# Minibinder design against a CHAP domain-containing protein

The target is a CHAP domain-containing protein from Bacillales.

Target sequence: MACSISTLGEVIAAEIGTTESPAGSNKTKYGAWYGLDGNPWCDMFQAWCANQVGALDICGKYAYTPSHANFFQNKGAWYTNPQKGDYAFFHNDTRICHIGWVEKVIDNDTVQTIEGNTGNDSDADGGQVQRRKRSISGTRSLYIAGFGRPAYVSG

Starting binder: ERHYEPHMILFIIDVAKDDEQALRSLKKLLPGVSEKAIRELIRKVRNREFKSEDEIVKFVEKNL

A model of the two together, with the target as the first chain:
Amino acid sequence: MACSISTLGEVIAAEIGTTESPAGSNKTKYGAWYGLDGNPWCDMFQAWCANQVGALDICGKYAYTPSHANFFQNKGAWYTNPQKGDYAFFHNDTRICHIGWVEKVIDNDTVQTIEGNTGNDSDADGGQVQRRKRSISGTRSLYIAGFGRPAYVSG
Amino acid sequence: ERHYEPHMILFIIDVAKDDEQALRSLKKLLPGVSEKAIRELIRKVRNREFKSEDEIVKFVEKNL
Repeated sequence: MACSISTLGEVIAAEIGTTESPAGSNKTKYGAWYGLDGNPWCDMFQAWCANQVGALDICGKYAYTPSHANFFQNKGAWYTNPQKGDYAFFHNDTRICHIGWVEKVIDNDTVQTIEGNTGNDSDADGGQVQRRKRSISGTRSLYIAGFGRPAYVSG
Repeated sequence: ERHYEPHMILFIIDVAKDDEQALRSLKKLLPGVSEKAIRELIRKVRNREFKSEDEIVKFVEKNL
């Protein structure tokens, strides 16, 4: 089933501020829904949001970000330049490790994302759903390797 | 139709603190698969012996 960018984006943005309960536990309604609660949940969050609008077919349903990136690569929907509505796939030294939803392209190297299981070092609640500004080129230990682009309808 | 996806197996093994945690989690996901077969599954994943997710499915189905 297809949806518009704005339809999905409203659901994702409405979740900003959601935290783990208890703090540091990786336990969230997203993991509970997915059936893998207590584990890193950045991608389960994205899947939960897509499910709320019936968009799992274009967005994918994954907990494991390397497999989610393969989903977009295999359907020819993998890009190096961002657009609003893309999933940004983060890469560490060795593999894809994290995901965000591109709310806005700020400039040639910067996107604004909404992400699950993220936060500042000072966040007492552990990981959260937060808006982040992210450098695409990043660092050697964390950069955006590419963008998966769901087949949205005109909105 | 199967009750699991191979990428869930990969995820569980990747995020587990150790092989015993992976085993406990995979027992829940794959209740029809013996502990011996699950330990072999973990070993094969960590040693990159599967070339695709389809090969993981074939291994699991052979051990039901």

All structures and binding effects here are computed, and none has been tested by experiment.

## The binder's framework and contact helices

Problem: In round 1, what does Ala37Gly do in the binder's third helix?

Solution: Predicted binding is essentially unchanged. Neither residue makes steady contact with the target, and the starting design stays.

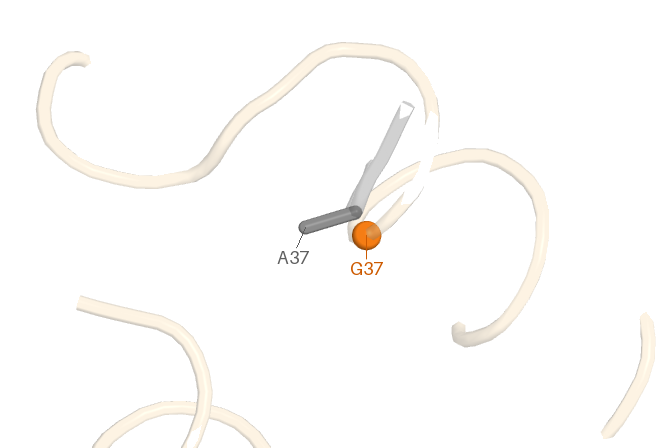
Ala37Gly has no target residue near enough to draw; close-ups show old side chains in gray, new ones in orange and target residues in blue. Here and below, any dashes link polar atoms that lie close in one sampled model; a bond that most other predictions lack is treated as absent in the text.

Problem: How does the loop replacement Ser52Thr fare in round 2?

Solution: Predicted affinity holds about level. The added methyl group brings no lasting target contact, and Ser52 remains.

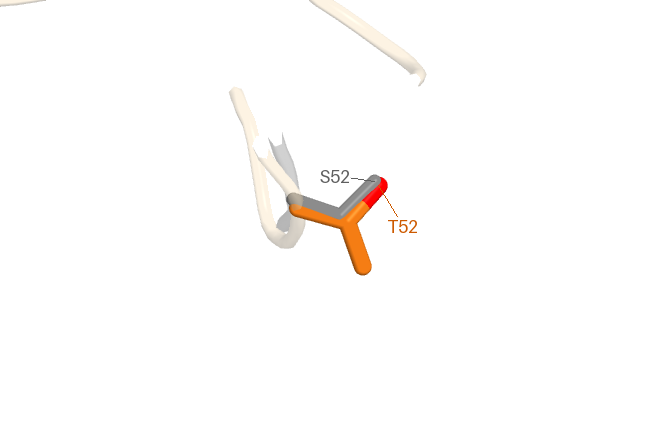
Ser52Thr, with no target residue close enough to show.

Problem: Round 3 makes His7Asp + Asp14Ser + Glu53Ala, in the first and fourth helices. What follows?

Solution: Predicted binding is weaker. His7 rests against target Tyr62 and Ser67, whereas Asp7 packs on Tyr62 and Tyr64 and hydrogen-bonds to Tyr34 and the backbone of Ala63 and Tyr64. However, Ser14 loses the salt bridge to target Arg95, and Ala53 loses the hydrogen bond to target Ser67. Blame cannot be apportioned, and all three are dropped.

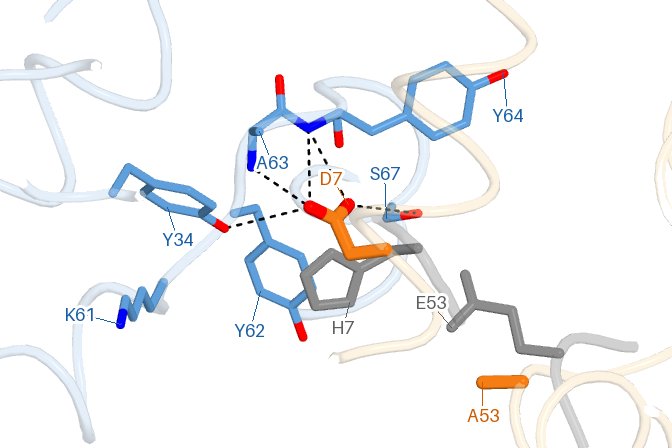
His7Asp + Glu53Ala, with target Tyr34, Tyr62, Ala63, Tyr64 and Ser67.

Problem: What comes of Phe11Trp, in the first helix, in round 4?

Solution: It is predicted to destabilize the complex greatly. Phe11 nestles among target Leu36, Asn39, Pro40, Ala63 and Tyr64, while the tryptophan variant cannot be placed reliably. The larger ring probably does not fit, and Phe11 stays.

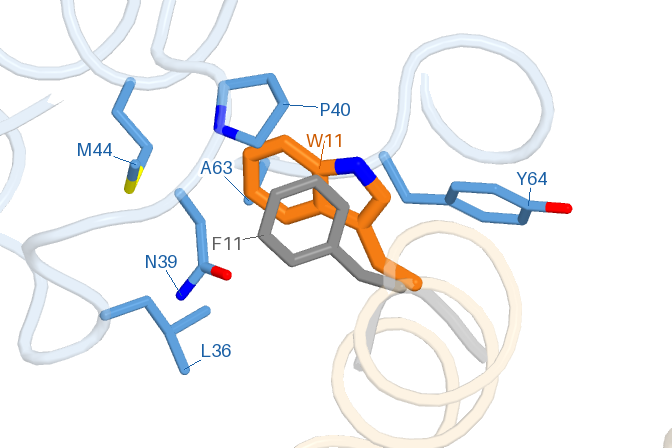
Phe11Trp laid onto the earlier pose, among target Leu36, Asn39, Pro40, Ala63 and Tyr64.

## The binder's loops

Problem: What is the effect of Arg48Lys in round 5?

Solution: Predicted affinity hardly moves. The positive charge is preserved and neither side chain steadily engages the target. Arg48 stays.

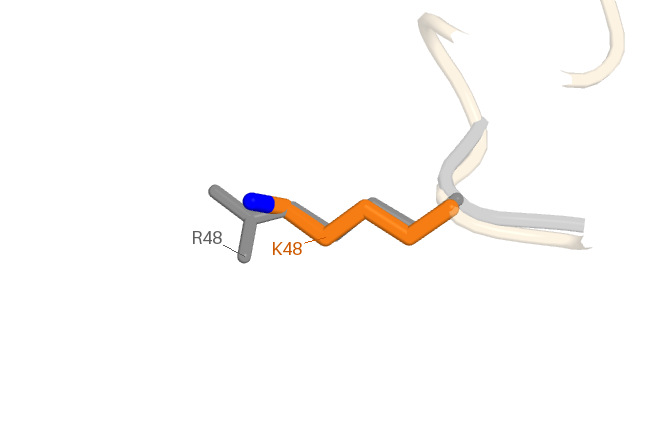
Arg48Lys, with no target residue within drawing range.

Problem: Round 6 tries Tyr4Trp, in the loop before the first helix. How does it compare?

Solution: Predicted binding is stronger. Neither ring has a steady target contact, so the contacts do not explain the gain. This becomes the best design so far.

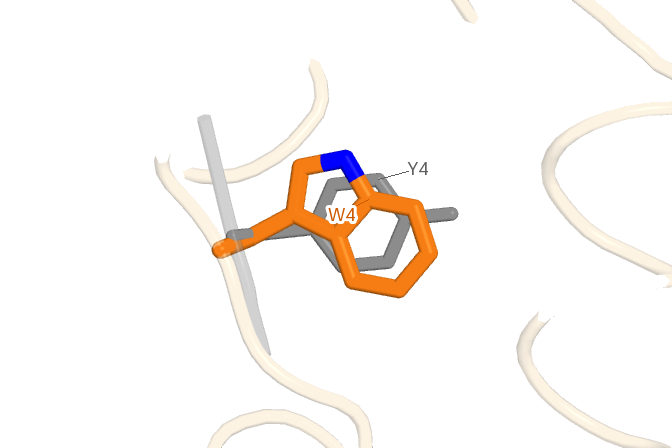
Tyr4Trp, with no target residue near enough to appear.

Problem: With Trp4 in place, what does Arg48Lys do in round 7?

Solution: Again, predicted binding is about the same. Both residues still lack a lasting target partner, and arginine is retained.

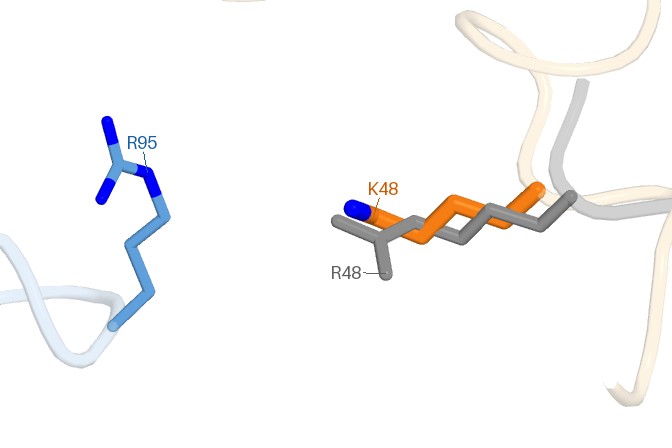
Arg48Lys, shown with target Arg95.

## The first helix beside target Tyr62 to Ser67

Problem: Round 8 combines His7Asn + Ser52Thr + Leu64Gln. What results?

Solution: The set is predicted to stabilize the complex and is carried forward. Asn7 keeps histidine's contact with target Tyr62, exchanges Ser67 for Tyr64, and hydrogen-bonds to the backbone of Ala63 and Tyr64. Binder loop positions 52 and 64 make no steady contact before or after, and binder Val15 loses target Asn39. The neutral amide, able to donate and accept hydrogen bonds, is a plausible source of the gain, though it is not tested alone.

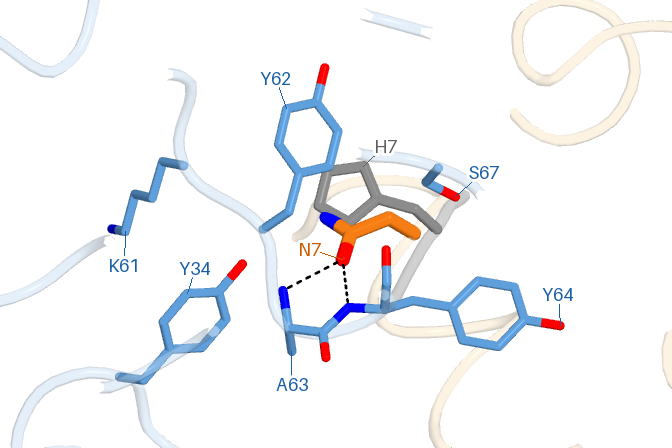
His7Asn, with target Tyr62, Ala63, Tyr64 and Ser67.

Problem: What does Asn7Phe do in round 9?

Solution: Predicted affinity falls sharply. The ring packs against target Tyr62, Tyr64 and Ser67 but gives up the backbone hydrogen bonds. Packing apparently cannot substitute for them, and Asn7 stays.

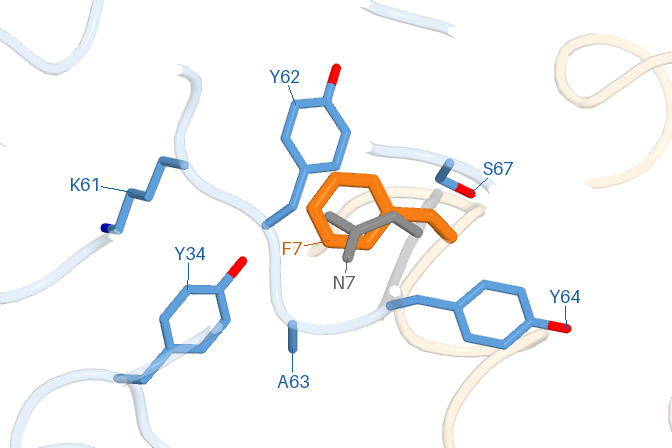
Asn7Phe, beside target Tyr62, Ala63, Tyr64 and Ser67.

Problem: How does Leu10Pro, within the first helix, fare in round 10?

Solution: The modeled complex is about as stable as before, although proline often disrupts helices. Both residues touch target Tyr64. Binder Glu5 gains a salt bridge to target Lys61, and Asn7 a hydrogen bond to target Tyr34, while Glu53 loses its bond to target Ser67. These shifts may offset one another. Leu10 remains.

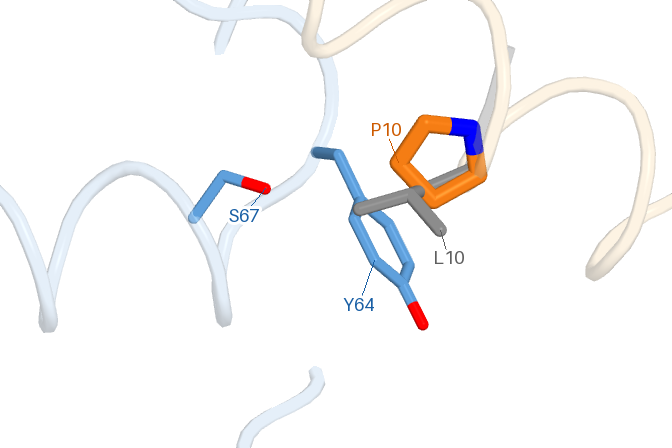
Leu10Pro, with target Tyr64 and Ser67.

Problem: Round 11 makes Asn7Asp. What happens?

Solution: Predicted binding weakens. Aspartate still touches target Tyr62 and bonds to the backbone of Ala63 and Tyr64, but no longer packs on Tyr64. Those bonds alone thus seem insufficient, perhaps because a charge is costly to shield from water here. Asn7 is kept.

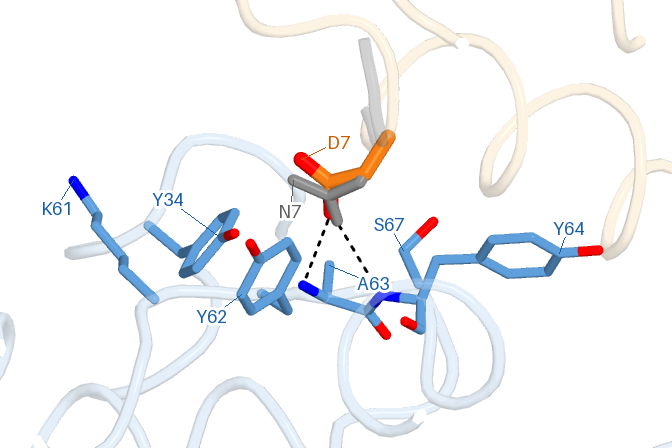
Asn7Asp, with target Tyr62, Ala63 and Tyr64.

## The face spanning target Leu36, Pro40 and Tyr64

Problem: What does Ile12Trp + Glu53Asp do in round 12?

Solution: The pair is predicted to destabilize the complex severely. The binder adopts a different pose, with Trp12 against target Asn39, Pro40 and Ala63 instead of Ile12's partner, Leu36. The shorter Asp53 loses the bond to target Ser67. Tryptophan's bulk may drive the move, but neither replacement is isolated, and both are discarded.

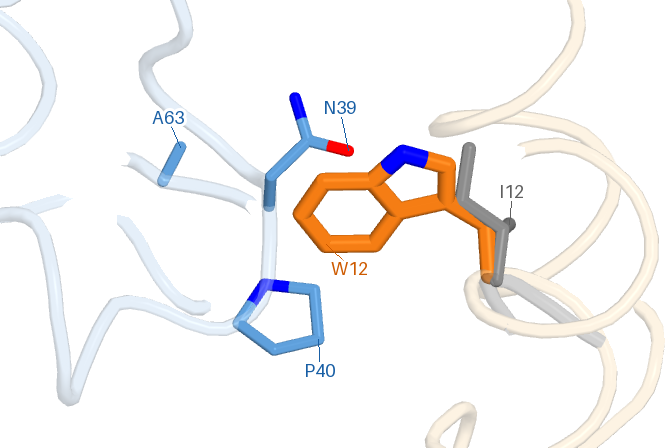
Ile12Trp with the old binder laid onto the new pose, near target Asn39, Pro40 and Ala63.

Problem: Round 13 pairs Phe11Leu + Val15Tyr in the first helix. How does it turn out?

Solution: Predicted affinity rises, giving a new best design so far. Leu11 keeps target Asn39, Ala63 and Tyr64 but releases Leu36 and Pro40. Tyr15 retains valine's contact with Pro40 and also reaches Tyr64. Binder Asn7 now touches target Ser67, and Asp14 gains a hydrogen bond to target Tyr64. The smaller residue may make room for the larger one a turn away, so credit goes to the pair.

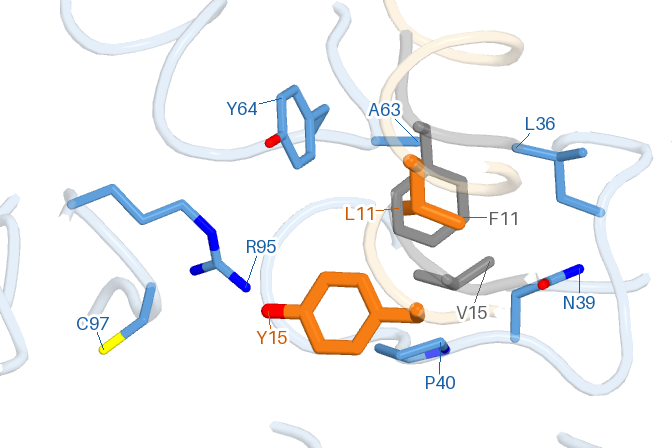
Phe11Leu + Val15Tyr, with target Leu36, Asn39, Pro40, Ala63 and Tyr64.

Problem: What is the effect of Ile12Val in round 14?

Solution: Predicted binding shows little change. Isoleucine packs on target Leu36, while valine only grazes Leu36 and Asn39, suggesting that close packing here adds little. Ile12 stays.

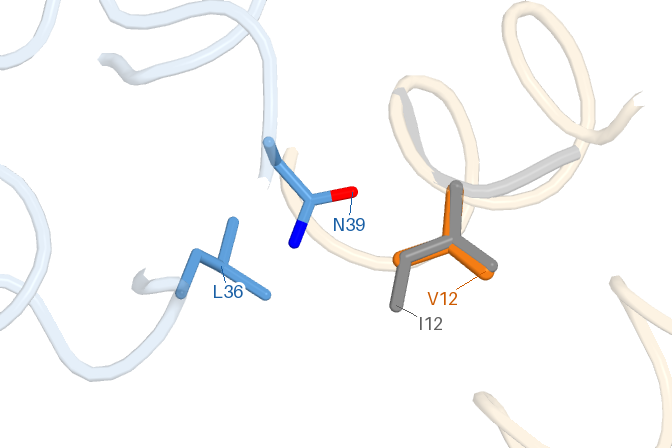
Ile12Val, near target Leu36 and Asn39.

Problem: What comes of Asn7Lys in round 15?

Solution: Predicted binding is far weaker. Asparagine fits against target Tyr62, Tyr64 and Ser67 while bonding to the backbone, but the lysine variant yields no trustworthy arrangement. A long, charged side chain probably suits this spot poorly, and Asn7 remains.

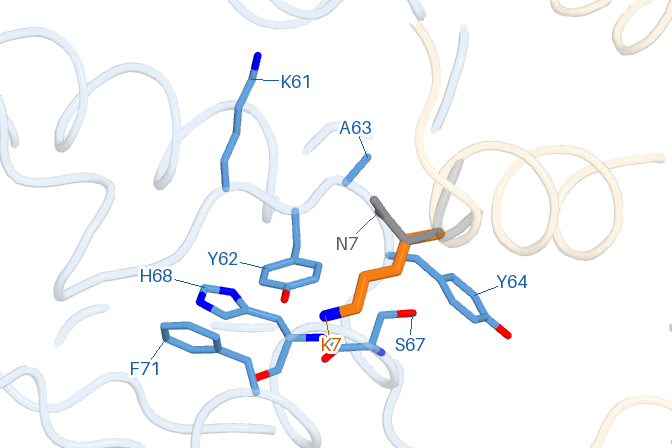
Asn7Lys laid onto the earlier pose, among target Lys61, Tyr62, Ala63, Tyr64 and Ser67.

Problem: Round 16 tries Met8Glu + Leu10Met in the first helix. What follows?

Solution: Predicted affinity falls, and neither is kept. Binder position 8 still meets target Tyr34 and Leu36, and position 10 still meets Tyr64, but Ile12 loses Leu36. A carboxylate against that largely nonpolar patch may be the cost, though Met10 could contribute.

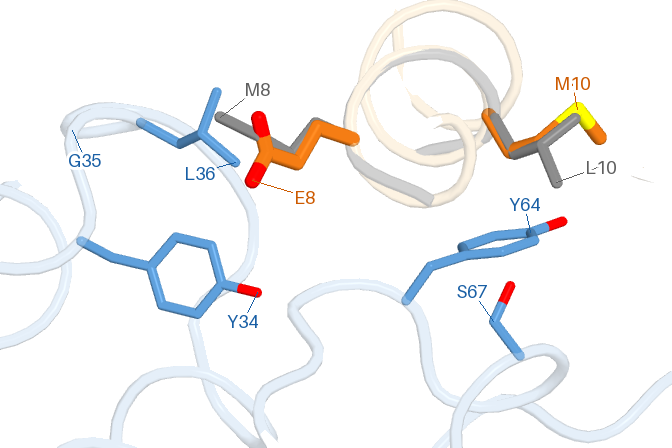
Met8Glu + Leu10Met, with target Tyr34, Leu36 and Tyr64.

Problem: How does Leu11Phe + Tyr15Trp + Glu53Leu fare in round 17?

Solution: It is predicted to destabilize the complex substantially and is dropped. Phe11 regains target Leu36 and Pro40, but Trp15 keeps only Pro40, losing Tyr64. Leu53 cannot hydrogen-bond to target Ser67 and merely brushes it and Tyr62. Binder Asn7 trades contact with Ser67 for a bond to target Tyr34. Two large rings may crowd each other, but the cause is not isolated.

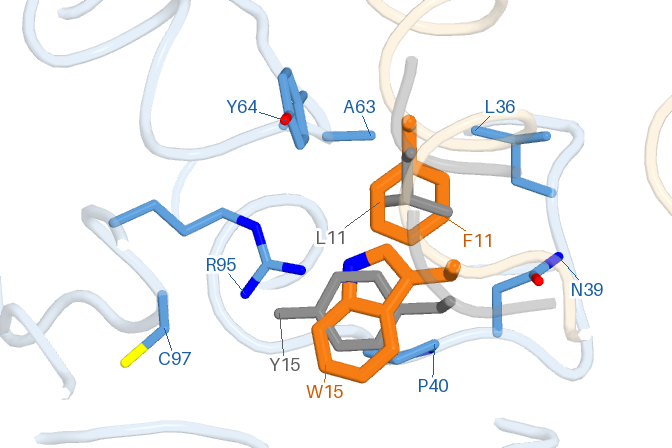
Leu11Phe + Tyr15Trp, with target Leu36, Asn39, Pro40, Ala63 and Tyr64.

## The whole interface

The best design overall comes from round 13 and carries Tyr4Trp + His7Asn + Phe11Leu + Val15Tyr + Ser52Thr + Leu64Gln. Its interface is modeled with confidence, and its predicted binding is far stronger than at the start.

Final binder: ERHWEPNMILLIIDYAKDDEQALRSLKKLLPGVSEKAIRELIRKVRNREFKTEDEIVKFVEKNQ

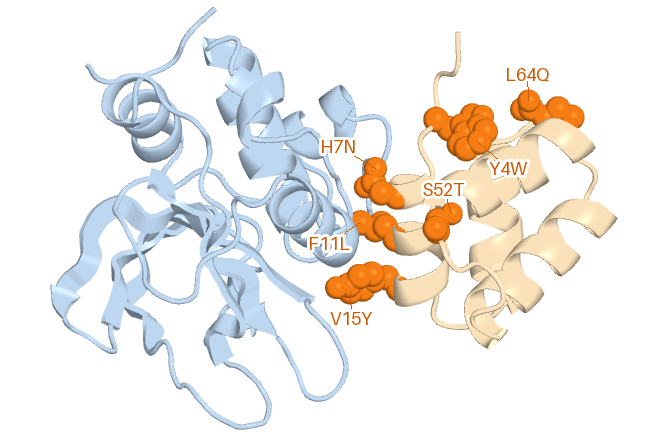
The final complex, with the target pale blue, the binder pale orange and side chains that differ from the start as orange spheres.

The predictions favor a binder whose first helix gathers around target Tyr64. At binder position 7 they favor a small, neutral amide that bonds to the backbone of target Ala63 and Tyr64. They also favor Leu11 paired with Tyr15, covering target Asn39, Pro40, Ala63 and Tyr64. Trp4 is preferred for reasons the contacts leave open.

Nonpolar binder residues Met8 and Ile12 cover target Leu36, and Leu10 meets Tyr64, with some latitude at 10 and 12. Binder Asp14 pairs with target Arg95, and Glu53 with target Ser67; both seem worth keeping, though neither is replaced alone.

The predictions argue against phenylalanine, aspartate or lysine at binder position 7 and tryptophan at 11. Tryptophan at 12 or 15 and glutamate at 8 are also suspect, but appear only alongside other replacements.